Reading a minibinder interface through its side chains

The surface this binder covers is built around a helix that mixes hydrophobic and charged side chains, with a strand running alongside. It belongs to a polymerase beta nucleotidyltransferase domain-containing protein from Bacillota, and the binder is a helical miniprotein of 90 residues. Every structure and outcome here is computed, with nothing measured in a lab.

The target sequence is: MLEDVKGNKEMERIYSVDELRRILSPIFARYGVKRAILFGSYGRNCAVGKSDIDLLVDSGLRGLRFIEFTEELRGALGKDIDMFDVSHIEPHSRIELEIRETGVLFYEM

The starting binder is: MKKSIEEIVEEASKNSKNFGEVFIKVFEKAEKEKDLSDEELFIEILKAGAKAYKGDSESKEKFKKFVERKYPYAFPELEEEAKEILKELQ

Computed backbone of the complex, before any changes:
């Protein structure tokens, strides 16, 4: 039987930015991530228990390698993450505006 | 003797918390051994997952959660094919 981490309980956990950085930085380093920006409710410092973590990364990863990277992060936190690479962002889009309005530099190699 | 993607997925599912972990394990093994494009590999992994996770509602939910994360960000053209695979889980 697969052990089911209590995802509901862990999805309700609020991480501090320092906790997120400590947990995720080794993974970013392993995958060669250049920069990461935390945005949305965590970037605004108003996250609640069920808030998703929104990350923009400059990863250089493509295809299945990007999916692998994303799943490594989700596994490390036990919490859902909305991941975007800089290559996924359309110029002048709503998501670009949100990143500009709420984003904070989270990681830089 | 090479294992099929189905066999690799079945083995990985025995010791994984969710399909994300299965994906990581299967991708790392299959990338080295299979002569498939990334798109072909992704779909074969999803098909194998649907078979492996068909057994009970908890397993189905874990697999569905993985697929519904809008995978792949790099393969938006495969979103409809992924939805068809989810229907087979029903």
């Amino acid at each position: 039987m697969l052990e089911d981490v209590k995802g509901n309980k862990e999805m309700e956990r609020i991480y501090s930015v320092d906790e997120l950085r400590r947990i995720l930085s080794p993974i970013f380093a392993r995958y060669g991530v250049k920069r990461a920006i935390l945005f949305g409710s965590y970037g605004r410092n108003c996250a609640v228990g069920k808030s998703d973590i929104d990350l923009l990364v400059d990863s250089g990863l493509r295809g299945l390698r990007f999916i692998e990277f994303t799943e490594e992060l989700r596994g490390a936190l036990g919490k859902d993450i909305d991941m975007f690479d800089v290559s996924h962002i359309e110029p002048h889009s709503r998501i670009e505006l949100e990143i500009r309005e709420t984003g904070v530099l989270f990681y830089e190699m | 003797m090479k294992k099929s993607i189905e066999e690799i997925v079945e083995e990985a599912s025995k010791n994984s918390k969710n399909f994300g972990e299965v994906f990581i394990k299967v991708f790392e093994k299959a990338e080295k051994e299979k002569d498939l494009s990334d798109e072909e590999l992704f779909i074969e992994i999803l098909k194998a997952g649907a078979k492996a996770y068909k057994g009970d509602s908890e397993s189905k939910e874990k697999f569905k959660k993985f697929v519904e994360r809008k995978y792949p960000y790099a393969f938006p053209e495969l979103e409809e094919e992924a939805k068809e695979i989810l229907k087979e889980l029903q």

Each mutant is made from the working design, the best one so far, and compared with it.

What happens with G to N at position 20, F to K at position 27 and Y to V at position 53? Predicted affinity falls sharply. In the binder's second helix, G20 grazes target E71 and F27 rests against target L64, R65 and E68, while Y53 in the third helix has no stable contact. The mutant cannot be placed reliably. A lysine beside target L64 and R65 looks unfavorable, but any of the substitutions could be responsible.

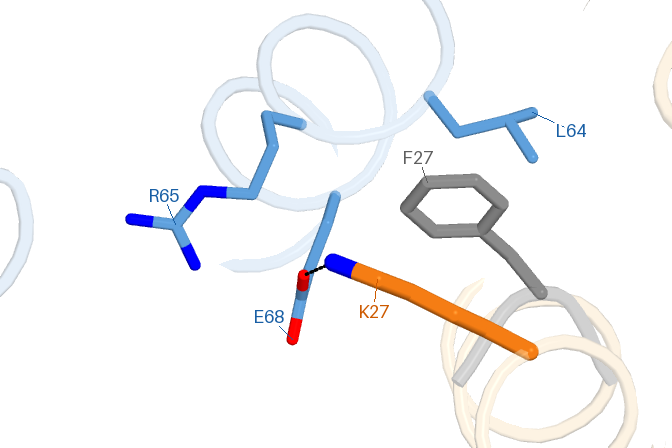
F to K at position 27 near target L64, R65 and E68, with the old side chain gray, the new one orange and target residues blue. In every panel, a dashed line is a polar contact in that particular model; the discussion ignores those that don't recur across predictions.

What about F to M at position 75? The change is predicted to be damaging. The phenylalanine, in a loop after the fourth helix, covers target G63 and L64, and methionine leaves the binding mode uncertain. Glycine exposes its backbone, which a flat ring may cover better than a flexible chain.

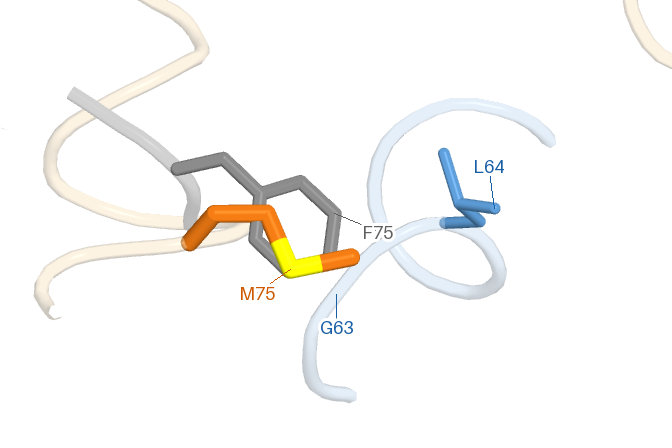
F to M at position 75, beside target G63 and L64.

How does Y to I at position 73 fare? Predicted affinity rises, and this becomes the working design. The tyrosine, in the fourth helix, leans on target H88, whereas isoleucine meets target F66 and F84, plausibly good company for a purely hydrophobic side chain. The binder also shifts: its K70 gains a hydrogen bond to target T70, while its second helix gives up some contact.

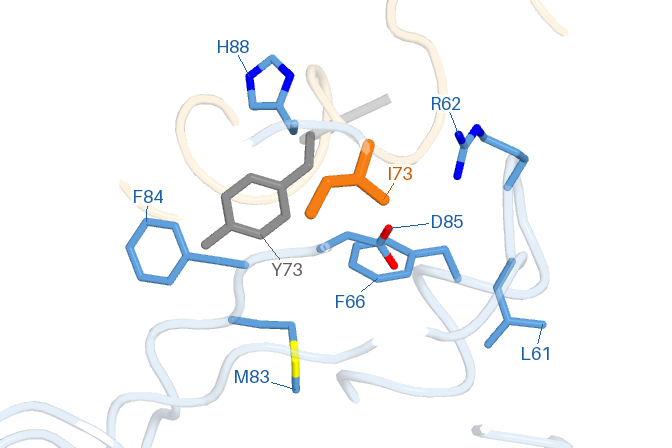
Y to I at position 73, with target residues including F66, F84 and H88.

What comes of E to Q at position 21, R to W at position 69 and K to F at position 70? This mutant is much less likely to bind, by the model. Beforehand, binder E21 only skims the target, R69 forms a salt bridge with target D82, and K70 touches target I67 and hydrogen bonds to T70. No dependable complex emerges afterward. Trading those polar interactions for bulky rings may be the problem, though the effects cannot be separated.

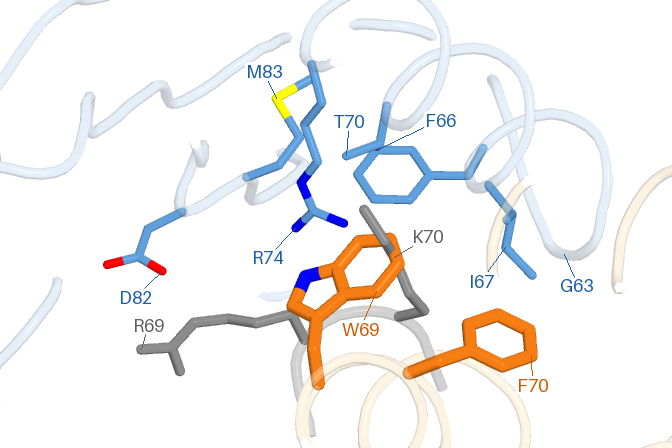
R to W at position 69 and K to F at position 70, near target I67, T70, R74 and D82.

Does P to D at position 76 matter? It is expected to reduce affinity greatly. This loop proline has no lasting contact with the target, and the mutant has no convincing placement, so contacts do not explain the result. Proline's rigidity may help position the neighboring binder F75.

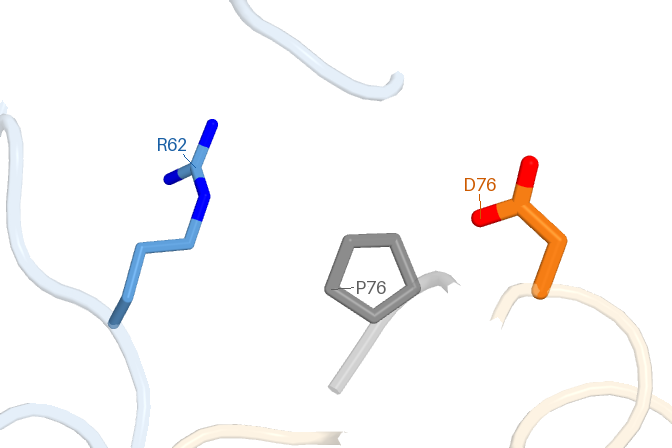
P to D at position 76, laid onto the earlier design's pose, near target R62.

And G to H at position 20? Predicted affinity decreases steeply. The glycine lies just within reach of target E71, and with histidine the binder finds no clear seat. A likely reading is that the helices approach too closely here to admit a large side chain.

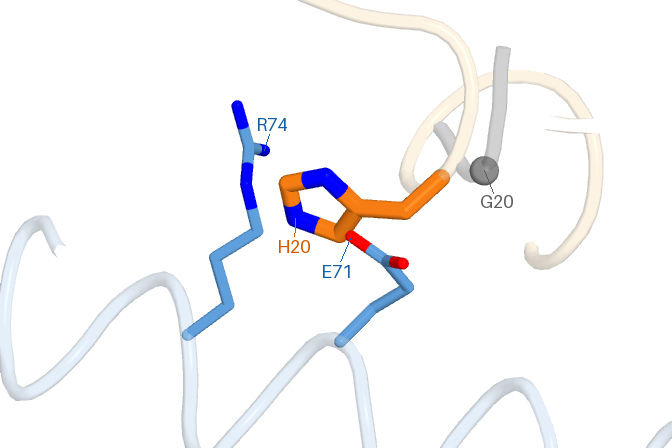
G to H at position 20, with target E71 and R74.

What does P to H at position 72 do? It is predicted to be tolerated, and the working design stays as it is. Neither residue holds a contact from this spot in the fourth helix. Contacts appear elsewhere, including a salt bridge from binder E31 to target R65, without a clear benefit.

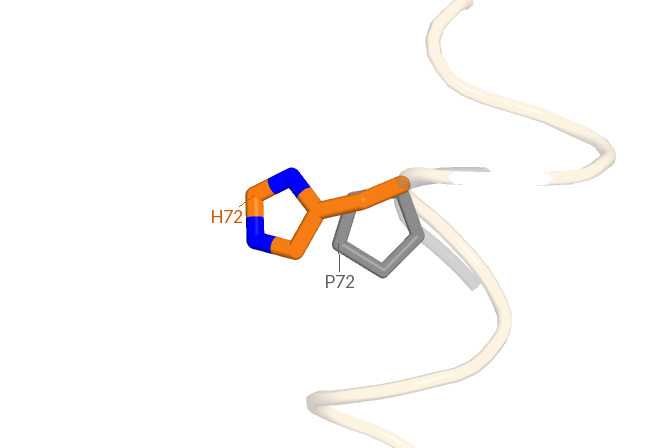
P to H at position 72, with the old binder laid onto the new pose and no target residue near enough to draw.

What follows from K to N at position 70? Predicted affinity increases greatly, and the substitution is kept. Both side chains touch target I67, but the hydrogen bond moves from target T70 to E71. Binder F23, I24 and E31 regain contacts with target E68, E72 and R65, respectively, while binder R69 loses its bridge to target D82. The gain could reflect the new bond, or simply the removal of a long, positive side chain near target R74.

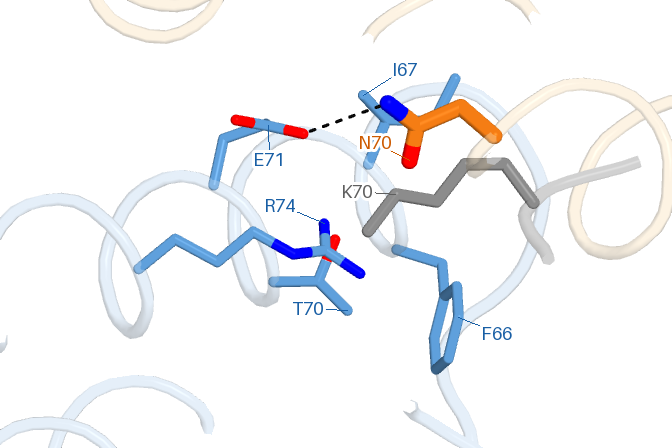
K to N at position 70, among target I67, T70, E71 and R74.

How about A to R at position 74? The model makes this mutant far less likely to bind. The alanine, at the end of the fourth helix, tucks against target G63 and I67. Arginine reaches instead to target R62, F66 and H88, hydrogen bonding to H88 and the backbone of L61. These new interactions apparently cannot replace the close fit of a methyl group.

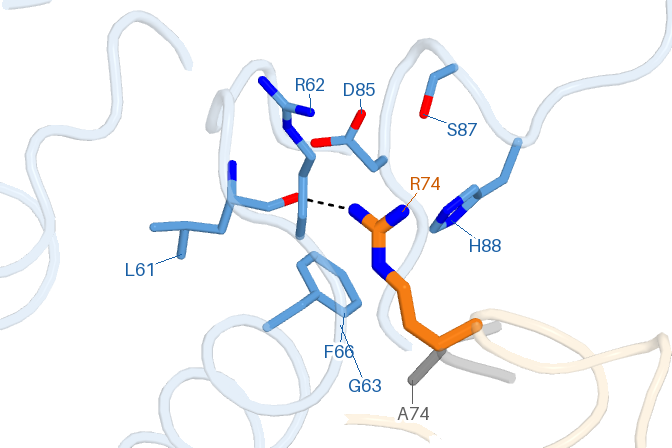
A to R at position 74, with target L61, R62, G63, F66 and H88.

What is the effect of F to H at position 23? It is predicted to be severely damaging. From the second helix, phenylalanine spans target L64, I67 and E68. Histidine retains only I67, and the binder shifts, with its I24 and F27 also losing contacts. A smaller, more polar ring probably suits this hydrophobic patch poorly.

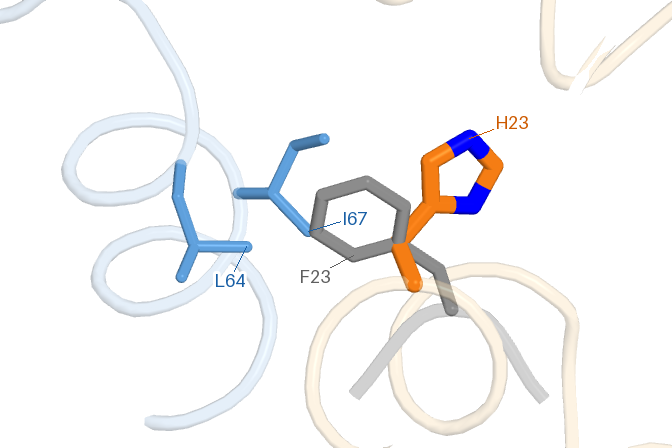
F to H at position 23 near target L64 and I67, with the old binder laid onto the new pose.

Where does F to Q at position 75 lead? Predicted affinity falls. The ring lies across target G63, L64 and I67 in the working design, and glutamine keeps no persistent contact. Together with the methionine result, this suggests that a flexible chain, polar or not, is a poor substitute for the ring.

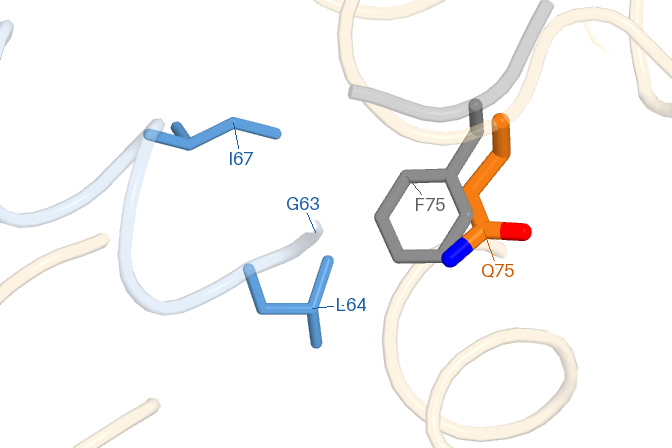
F to Q at position 75, facing target G63, L64 and I67.

What if S to R at position 59, N to Y at position 70 and I to L at position 73 come together? The combination is predicted to be advantageous, and all three enter the working design. Position 59, in the fourth helix, makes no regular contact either way. Binder Y70 keeps the hydrogen bond to target E71 and lies along target I67, T70 and E71. Binder L73 keeps target F66 and H88, adds F84, and hydrogen bonds to H88 through its own backbone. Binder R69 also leaves target E71 for D82 and the backbone of I81. A closer fit to the strand may help, but no single substitution can take the credit.

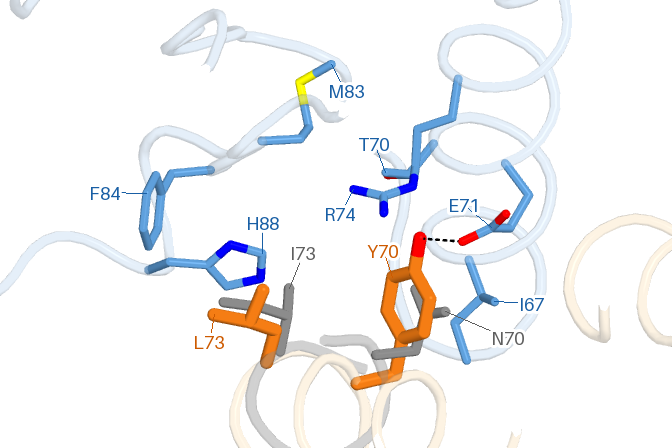
N to Y at position 70 and I to L at position 73, with target I67, T70, E71, F84 and H88.

How does the binder respond to F to A at position 23? Its predicted affinity drops a long way. Alanine maintains none of the ring's contacts with target L64, I67 and E68, and binder F66 loses touch with target E71. As with histidine, the inference is that this site needs hydrophobic bulk.

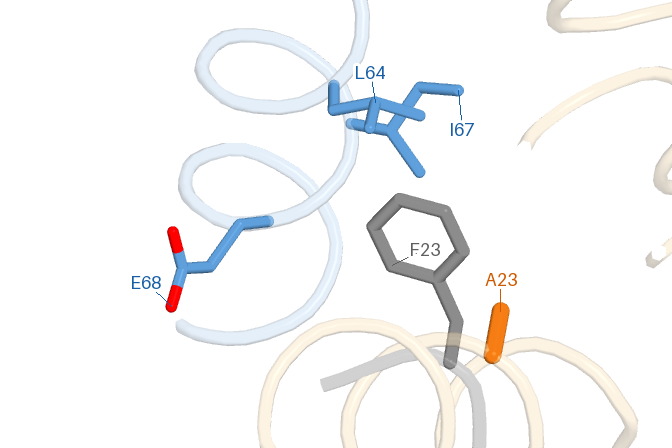
F to A at position 23, opposite target L64, I67 and E68.

What about D to N at position 38? Predicted affinity holds about level, so aspartate stays. Both residues sit against target L64 from the third helix, suggesting that the negative charge contributes little.

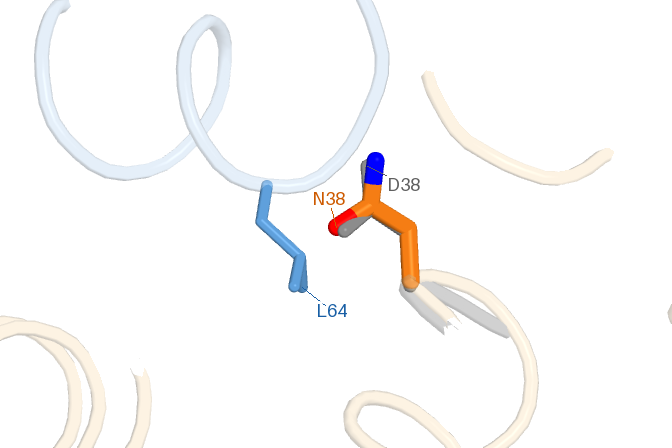
D to N at position 38, next to target L64.

What happens with Y to S at position 70? The mutant is about as likely to bind, by the model, and tyrosine is retained. Serine still touches target I67 but loses T70 and E71, hydrogen bond included. Binder R69 returns from the strand to target E71, and binder F75 picks up target I67. Neither the ring nor its hydrogen bond seems essential, perhaps because these neighbors compensate.

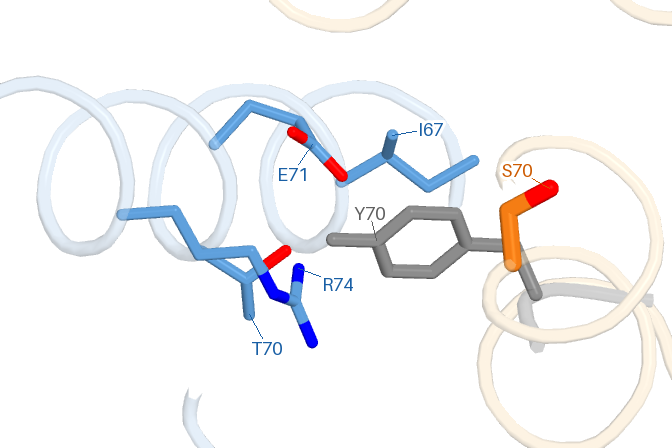
Y to S at position 70, with target I67, T70, E71 and R74.

How do G to Q at position 20, F to M at position 23 and E to F at position 31 work out? Together they are expected to reduce affinity substantially. Glutamine only brushes the target, and methionine loses the ring's hold on target L64, I67 and E68. Position 31, also in the second helix, exchanges a salt bridge to target R65 for contact with target L64, R65 and E68. Earlier mutants make positions 20 and 23 the suspects, while the effect of binder F31 alone is unknown.

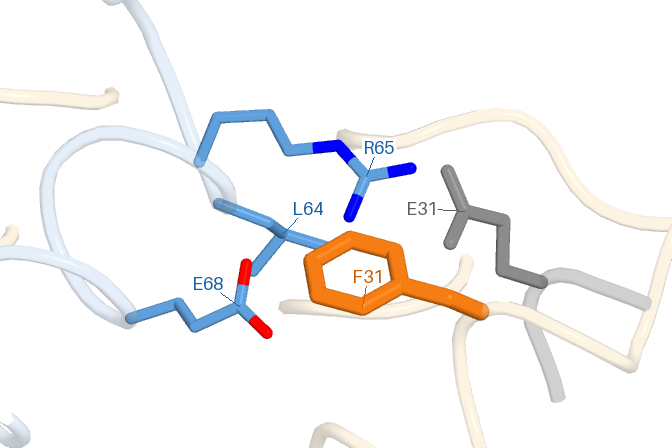
E to F at position 31, alongside target L64, R65 and E68.

Does F to W at position 42 change anything? Predicted affinity is much the same, and the substitution is not carried forward. Either ring reaches target L64 and I67 from the third helix, so there appears to be room for extra bulk but no reward for it.

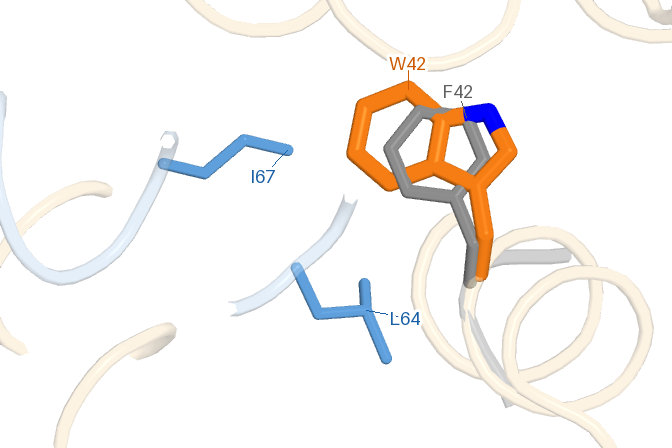
F to W at position 42, near target L64 and I67.

What results from E to D at position 31, L to I at position 73 and F to I at position 75? The set is predicted to be highly damaging. Binder D31 preserves the salt bridge to target R65. Position 73 loses its seat on target F66, F84 and H88, merely grazing M83 and H88, and position 75 keeps target L64 but loses G63. Since isoleucine at 73 serves in earlier working designs, losing the ring at 75 is a plausible cause, though it is not isolated here.

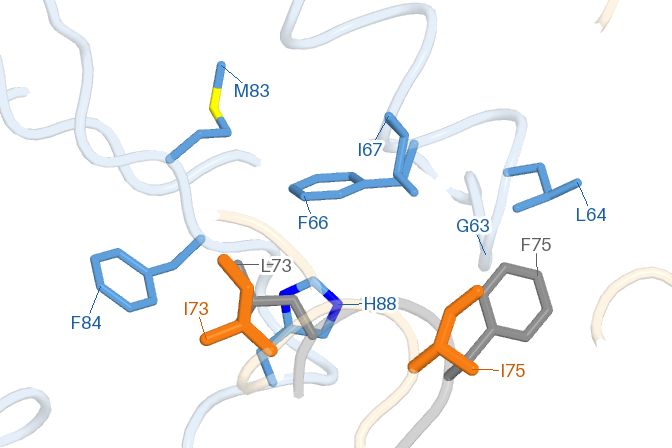
L to I at position 73 and F to I at position 75, with target G63, L64, F66, F84 and H88.

And F to Y at position 75? This is predicted to be tolerated, leaving the working design unchanged. Tyrosine covers target G63 and L64 as phenylalanine does, and adds a hydrogen bond to the L64 backbone with no evident gain. The aromatic ring seems to be what counts.

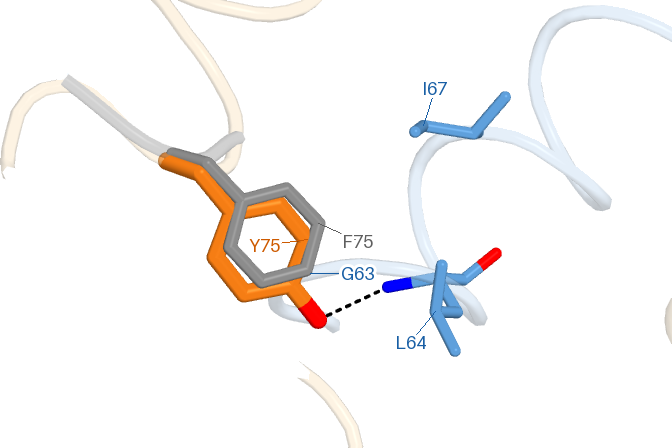
F to Y at position 75, beside target G63, L64 and I67.

The best design overall carries S to R at position 59, K to Y at position 70 and Y to L at position 73. Its interface is modelled with confidence, and its predicted affinity is far above that of the start.

Its sequence is: MKKSIEEIVEEASKNSKNFGEVFIKVFEKAEKEKDLSDEELFIEILKAGAKAYKGDSERKEKFKKFVERYYPLAFPELEEEAKEILKELQ

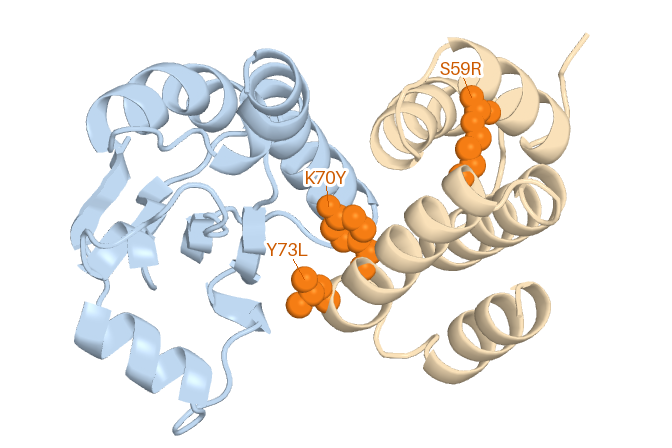
The final complex, with the target pale blue, the binder pale orange and side chains that differ from the start as orange spheres.

The predictions favor a binder that covers target G63, L64 and I67 with hydrophobic rings. That means phenylalanine at binder position 23, phenylalanine or tyrosine at 75, and phenylalanine or tryptophan at 42. Binder F27 joins this group, although it is never changed alone. At binder position 73 they favor an aliphatic side chain facing target F66 and F84, with leucine in the best design.

Around that core, neutral residues do well at binder position 70, where asparagine far outperforms lysine and serine roughly matches tyrosine. Binder E31 and R69 supply salt bridges to target R65 and D82, though their individual worth is untested. The predictions also favor keeping binder G20 and A74 small and P76 in place. What they suggest avoiding is bulk at those small positions, a smaller or more polar residue at 23, and a nonaromatic one at 75, even when a substitution brings new hydrogen bonds.